Designing a minibinder for a TadE-like protein

A methionine sits midway along a greasy stretch of helix in the target, a TadE-like domain-containing protein from Actinoplanes. The starting binder has 81 residues in three helices. All structures here come from a model, and the effects on binding are predicted from those structures, not measured.

Target sequence: MPVLLLIMFGIIDMGRMLQQFIQLTEAAREGARLGALNGSVTDVKTKISGIVGTSVTLTYTTATVCTAGSGIGTDSKIVVQRSYDPITPLIALVQVVGGQNMATITLSATGVMSCVG

Starting binder: DEESEEEEREAKKAAMKPFLKYAKANVKAVKKELKKDGGESKKALKAAKKYAKKMIKMMRDEGVDEEDIEEFEDLLEELFA

Predicted complex (target, then binder):
Amino acid sequence: MPVLLLIMFGIIDMGRMLQQFIQLTEAAREGARLGALNGSVTDVKTKISGIVGTSVTLTYTTATVCTAGSGIGTDSKIVVQRSYDPITPLIALVQVVGGQNMATITLSATGVMSCVG
Amino acid sequence: DEESEEEEREAKKAAMKPFLKYAKANVKAVKKELKKDGGESKKALKAAKKYAKKMIKMMRDEGVDEEDIEEFEDLLEELFA
Repeated sequence: MPVLLLIMFGIIDMGRMLQQFIQLTEAAREGARLGALNGSVTDVKTKISGIVGTSVTLTYTTATVCTAGSGIGTDSKIVVQRSYDPITPLIALVQVVGGQNMATITLSATGVMSCVG
Repeated sequence: DEESEEEEREAKKAAMKPFLKYAKANVKAVKKELKKDGGESKKALKAAKKYAKKMIKMMRDEGVDEEDIEEFEDLLEELFA
């Protein structure tokens, strides 16, 4: 029954997406924390990749870290993105049933931490 | 600090938009098929409701804005009605 499969895969897929978003958010926060302690951009990216998995392709739209010259009121800011791919059978089933094309979804997370000065 | 917390909150709110859009598409597809189905859907809906409660708790624990949680709950009520 396609309805049973649609409901079960749909709810599981939404849970997977939420879990990946939460993980990415935690990683961005940890990255910004490291950047606020004068960690390098490379160290931040390595930290985040270690949290979300080294096989995950990450795109950084912002990767700003603090340095020794950073003053109070300056922030370490990390904006990192990953793709979320819905479960493949769910995509096919939704397209057949609903006649709609489900695009790949981009998850984005931001971490901001003030420099310690 | 206050400014960085607000920026993270706004980013979290923006990030929930794709989730809610996907949820809406899923609800629409399920409702279309429920018109055709003779009964097995009720068991799947009951299981989905239990899992949805877990997702709502995860959202609250992570600090997702209550307005977004309410929108998700409203979408699910369309299925459970």

That methionine is target M14. Every edit is made in the binder, and each mutant is compared with the reference, the best design up to that point.

What does E33F/M55R do to the starting design? Predicted affinity is lower, and the model cannot place the mutant reliably. In the reference, E33 on helix 1 lies against target V3 and V97, while M55 on helix 2 rests among target I11, M14, G15 and L18. A charge in that oily patch is a plausible cost, though E33F may contribute.

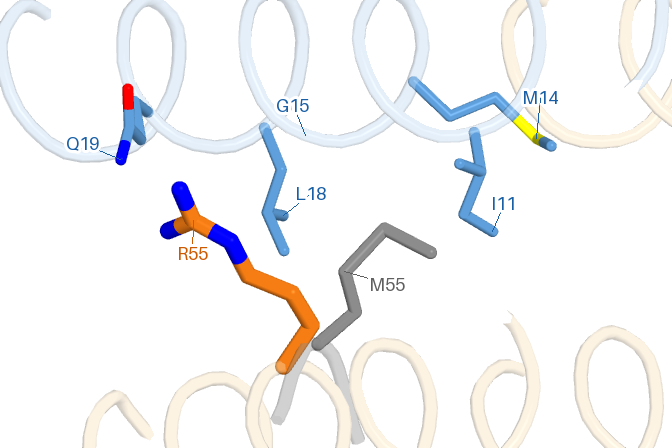
M55R laid onto the earlier design's pose near target I11, M14 and L18, with the old side chain gray, the new one orange and target residues blue. These views use one predicted model apiece and draw its polar contacts as dashes; the discussion ignores those that don't recur across predictions.

How does S4Y/Y51L fare? It is disfavored by the calculation, with no dependable pose. S4 only grazes target V112, whereas Y51 covers target I11, I12 and G15. Leucine may cover that surface less well, or tyrosine may crowd position 4.

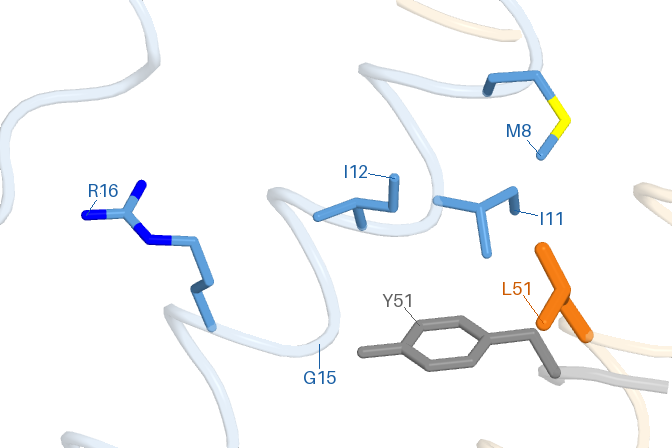
Y51L beside target I11, I12 and G15.

What about V30P/A44S? The predicted effect is negative, and the binding geometry becomes uncertain. V30 meets target L6 and I7, and A44 meets target L4 and I7. Proline within helix 1 removes a backbone hydrogen bond, and serine brings a hydroxyl to a nonpolar surface, so either could be responsible.

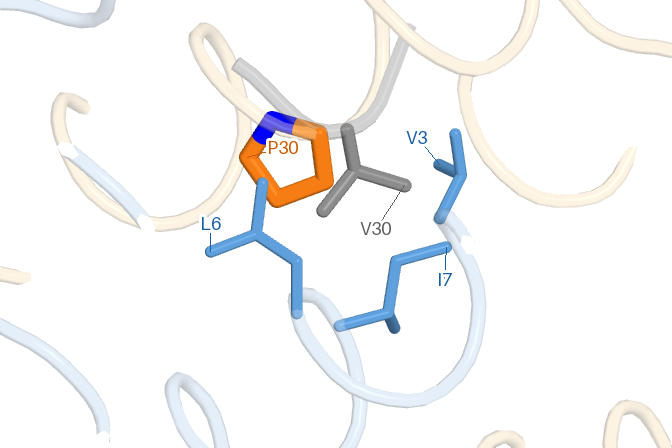
V30P near target V3, L6 and I7.

Does E8Q/D37E change anything? This mutant is less likely to bind, by the model, which finds no settled arrangement. E8 lies against target G111 and hydrogen-bonds to the backbone of target V112, while D37 brushes target V3. Glutamine can still donate and accept hydrogen bonds, but the lost charge may matter.

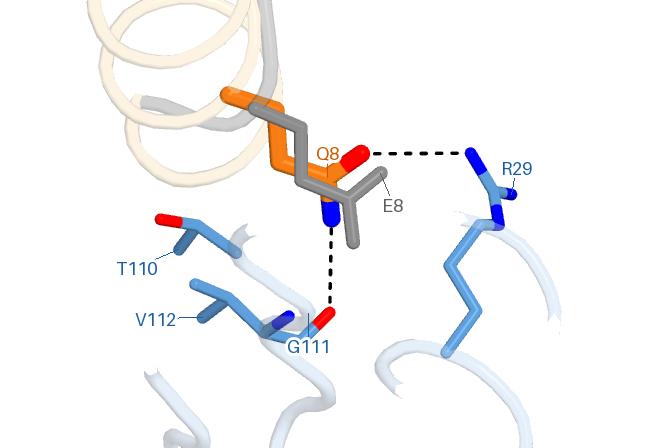
E8Q near target R29, G111 and V112.

What follows from A25S/M55W? The pair is computed to be unfavorable, again without a trustworthy pose. A25 touches target M102. Tryptophan is hydrophobic, but its rigid rings may fit around target M14 and L18 less readily than flexible methionine. The serine's share is unknown.

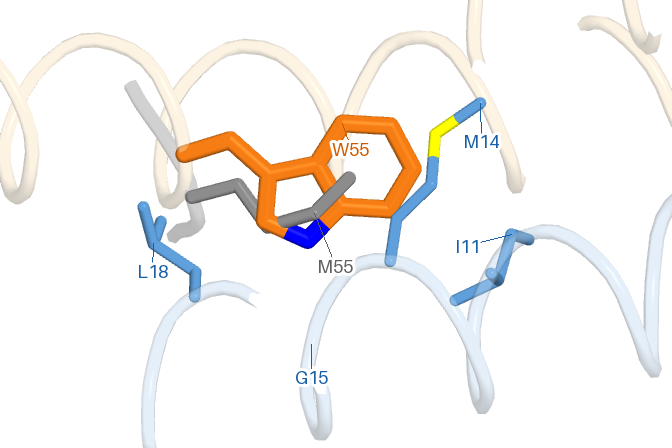
M55W among target I11, M14, G15 and L18.

How does K21R/A52L compare? Predicted affinity is higher, and this becomes the reference. K21 has no lasting target contact, while R21 just reaches target M102. A52 skims target I11, and L52 skims target M14 as well. These light touches, offset by contacts lost at binder A44 and Y51, do not clearly explain the gain.

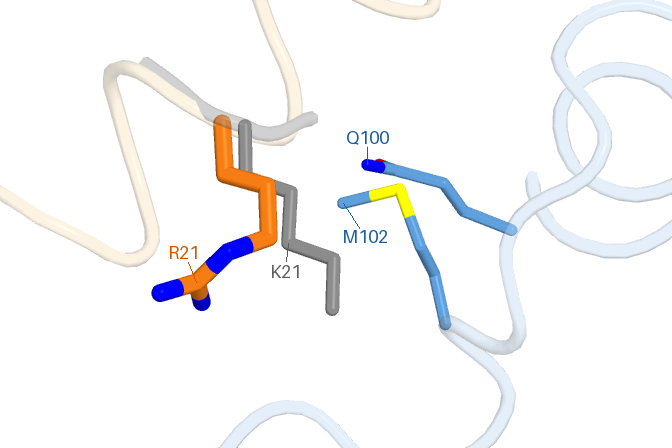
K21R near target Q100 and M102.

What happens with A15H/F72N? The calculation strongly disfavors it and yields no reliable complex. A15 sits against target F21, where histidine may lack room. F72, on helix 3, only brushes target M14, but replacing it with polar asparagine could weaken the binder's own core.

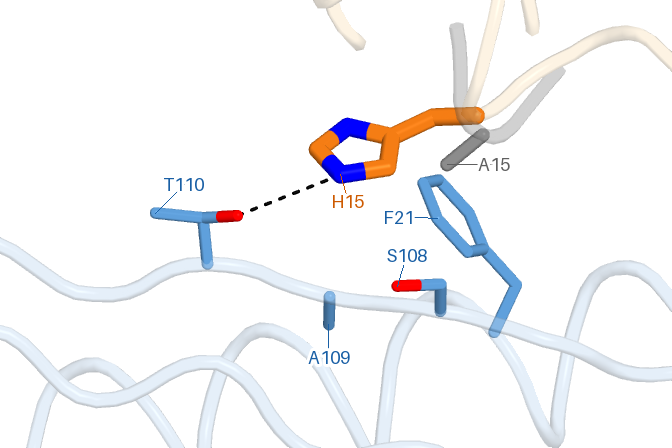
A15H beside target F21, S108 and T110.

And A29L alone? Predicted affinity is essentially unchanged, so the reference stays. Leucine keeps alanine's contact with target V97 and adds target L6. Binder A44, L52 and E62 also gain contacts, yet the extra touching brings no computed benefit.

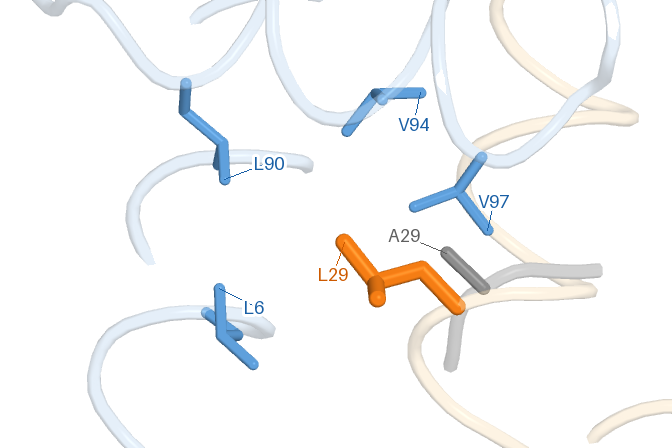
A29L near target L6, V94 and V97.

Where does A23I/E62R lead? The mutant is much less likely to bind, by the model, and its placement is unresolved. In the reference, E62 on helix 2 leans on target I22 and forms a salt bridge with target R29, despite nearby target E26. Arginine would turn that bridge into repulsion. A23 lies at the fringe of target M14, where isoleucine could also crowd.

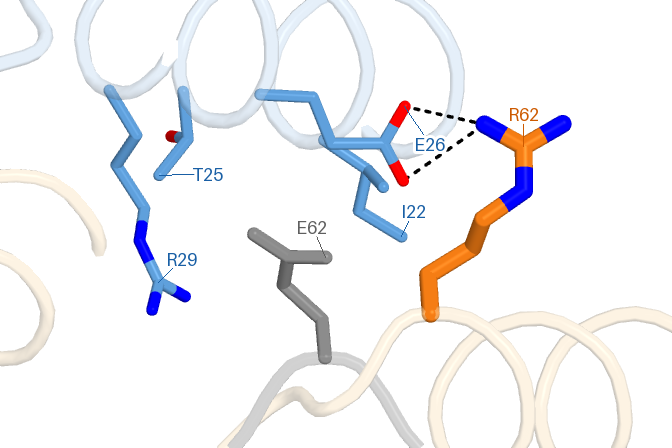
E62R near target I22, E26 and R29.

What does L34K do? The predicted effect is strongly negative, with no convincing pose. L34, late in helix 1, makes a hydrophobic contact with target V3. This edit stands alone, so the loss belongs to it, probably because a charged lysine substitutes poorly in that packing.

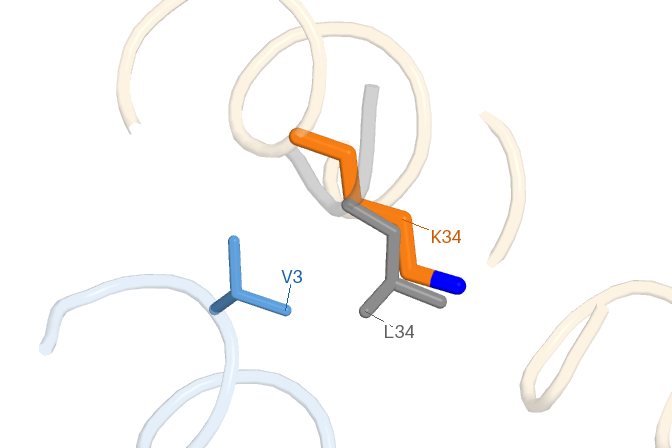
L34K beside target V3.

How about Y22T/L52I? Predicted affinity is far lower, and the model settles on no clear complex. Y22 hydrogen-bonds to target D13 and nestles against target M14, M17 and M102. Threonine keeps a hydroxyl but lacks the ring and the reach. That seems the likelier cause, though isoleucine may also disturb helix 2 near target I11 and M14.

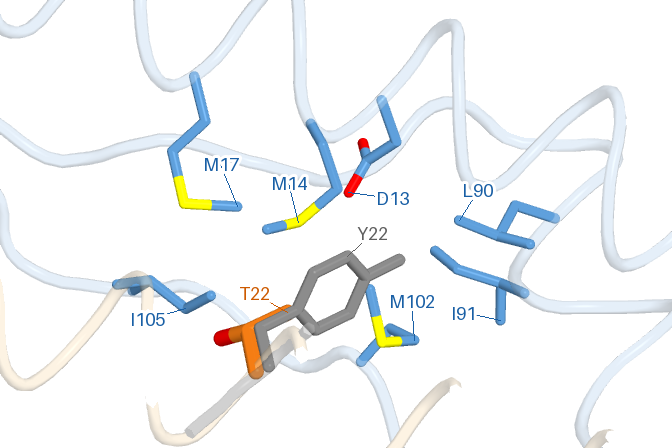
Y22T near target D13, M14, M17 and M102.

What is the effect of N26W? It is favored by the calculation and is carried forward. Asparagine only skims target L6, G10, M14 and V94. Tryptophan lies against target I7, G10 and M14 and hydrogen-bonds to the backbone of target L6. Glycine has no side chain, so target G10 probably leaves a hollow that suits a broad ring. The gain comes despite contacts lost at binder E8, M16 and Y22.

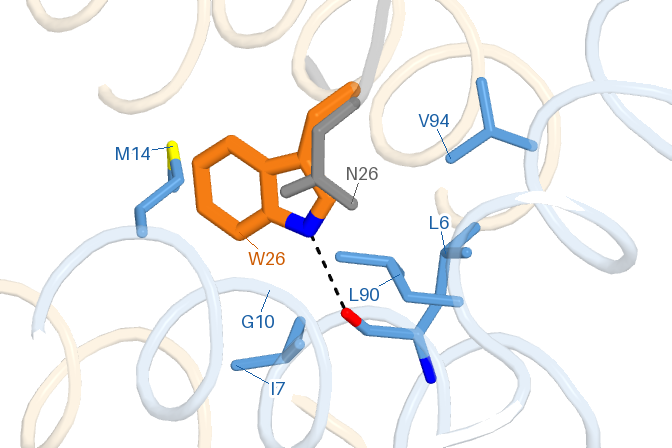
N26W beside target L6, I7, G10 and M14.

How does A29V/M59S turn out? It is computed to be highly unfavorable. V29 adds target L6 and V94 to alanine's contact with target V97, but S59 hardly reaches target L18, which M59 covers. Binder V30, E33 and M55 also lose contacts. Since leucine is tolerated at 29, the shortened side chain at 59 is the stronger suspect, although valine is a poorer helix former.

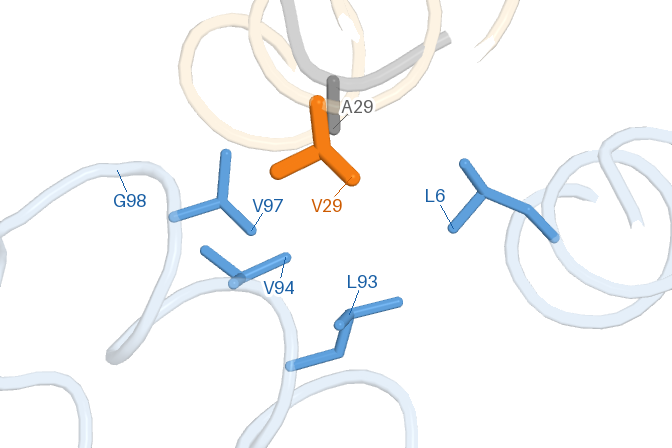
A29V near target L6, V94 and V97.

What comes of A15S? Predicted affinity is lower. Serine keeps the contact with target F21 and adds a hydrogen bond to the backbone of target S108. However, binder E8 loses its bond to the backbone of target V112, and binder E7 and M58 lose some packing. The new bond may hold helix 1 slightly out of place.

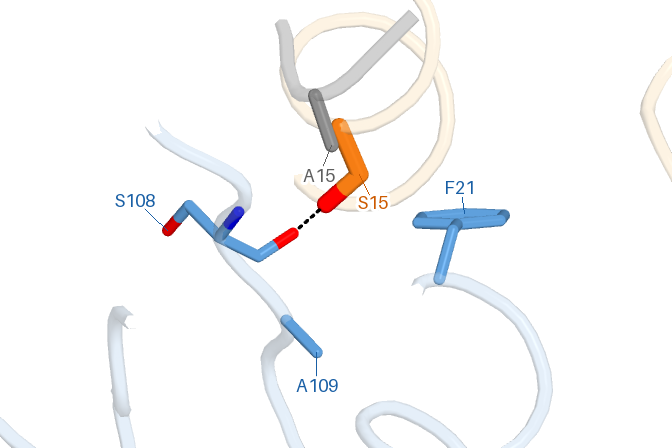
A15S beside target F21 and S108.

What about A44G/L45P? The predicted effect is about neutral, and the reference is kept. G44 retains a faint touch on target L4 but not I7, while P45 meets target I7 as leucine does. Both residues usually weaken helices, but their position near the start of helix 2 may soften the cost.

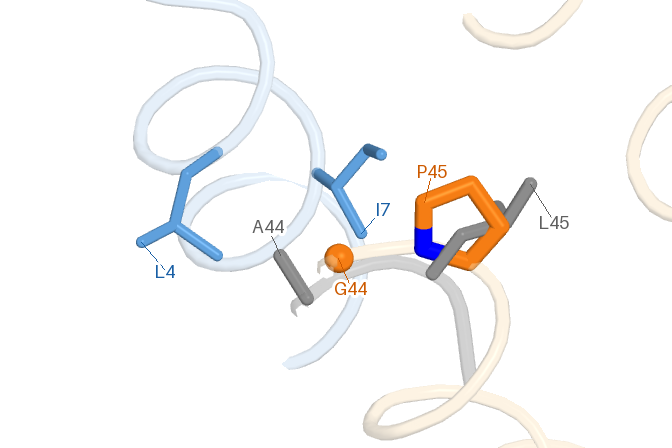
L45P and A44G near target L4 and I7.

How does E7L/W26M do? It is far less likely to bind, by the model. L7 keeps its contact with target V112 but gives up glutamate's salt bridge to target K77. M26 reaches target M14 while losing tryptophan's backbone hydrogen bond and its hold on target I7 and G10. Given the gain from N26W alone, losing the ring is probably much of the cost.

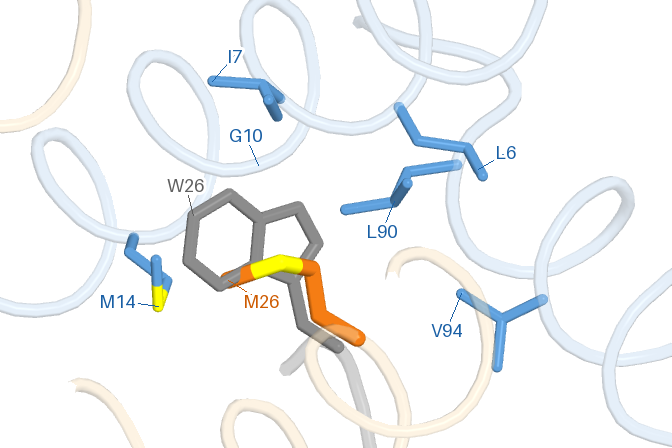
W26M near target L6, I7, G10 and M14.

What does A25K/E73I bring? The predicted effect is positive, making this the new reference. K25 touches target M102 just as alanine does, and position 73 on helix 3 has no persistent target contact before or after. Binder Y22 regains its packing and hydrogen bond with target D13, which may help, but the edited residues' own contacts offer no explanation.

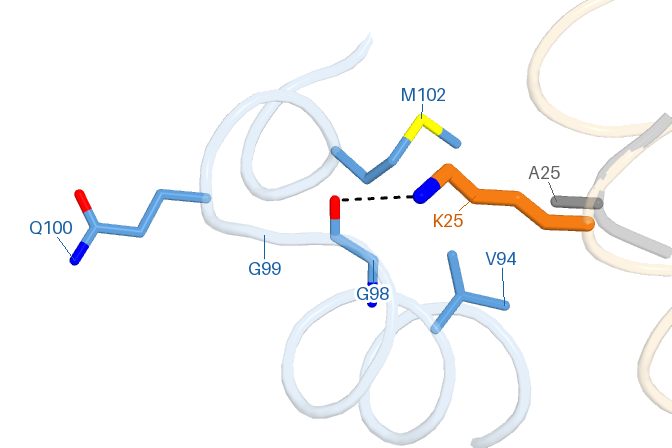
A25K near target V94, Q100 and M102.

And E7I/K25V? The combination is computed to be favorable and becomes the reference. I7 stays on target V112, shedding both the salt bridge to target K77 and a like charge near target D75. V25 adds target L93 to the contact with target M102. Binder F19 now reaches target L18, and binder Y22 hydrogen-bonds to target T88. Closer nonpolar packing is a reasonable explanation, though neither edit can be credited alone.

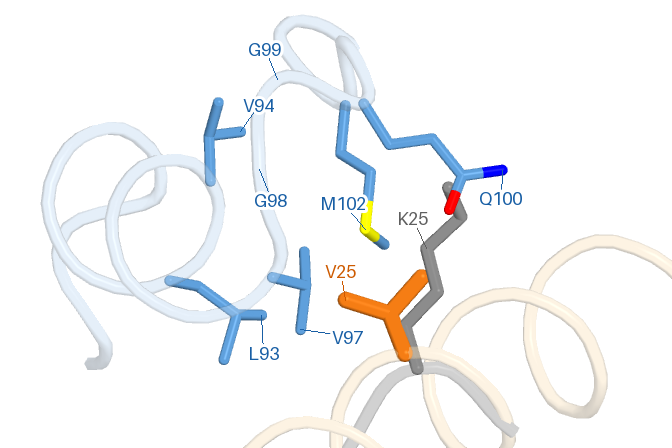
K25V near target L93, V94 and M102.

What does A29L/A81Q do here? The calculation shows no real difference, so neither edit is kept. Position 29 trades target V96 for target L6, and the terminal residue 81 makes no lasting target contact either way. Binder Y22 swaps some partners for others, suggesting a rearrangement without net benefit.

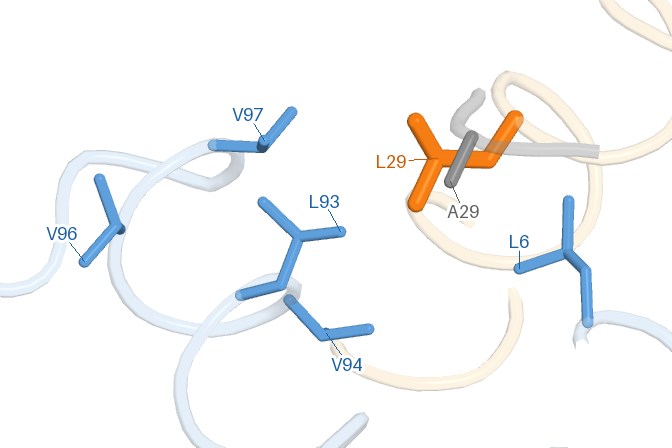
A29L near target L6, V96 and V97.

The best design overall is the one reached with E7I/K25V, carrying E7I/K21R/A25V/N26W/A52L/E73I relative to the start. Its predicted affinity is far higher than the starting binder's, and the model is confident in its interface.

Final binder: DEESEEIEREAKKAAMKPFLRYAKVWVKAVKKELKKDGGESKKALKAAKKYLKKMIKMMRDEGVDEEDIEEFIDLLEELFA

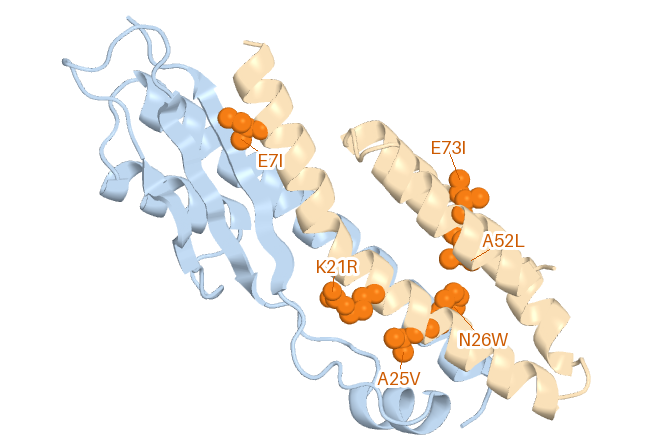
The whole final complex, with the target pale blue, the binder pale orange and side chains that differ from the start as orange spheres.

The predictions favor a binder that covers the target's hydrophobic helix from V3 to I22. At the center they favor aromatics that also hydrogen-bond: binder W26 over target G10 and M14, and binder Y22 by target D13 and M17, with binder F19 alongside. Flexible, nonpolar binder M55 and M59 cover the region around target L18, while binder V30 and L34 cover target L6, I7 and V3.

Toward the edges, the calculations favor alanine at binder 15 against target F21 and accommodate branched hydrophobics at binder 7 and 25. Binder E8 and E62 both form salt bridges with target R29 in the final model, so acidic side chains suit that spot. Binder 29 tolerates leucine without benefit, and binder 44 and 45 appear forgiving.

The clearest things to avoid, by the model, are lysine at binder 34 and serine at binder 15, each tested alone. Paired edits also caution against shrinking the aromatics at 22 and 26, putting arginine or tryptophan at 55, shortening 59, reversing the charge at 62, or placing proline in the middle of helix 1.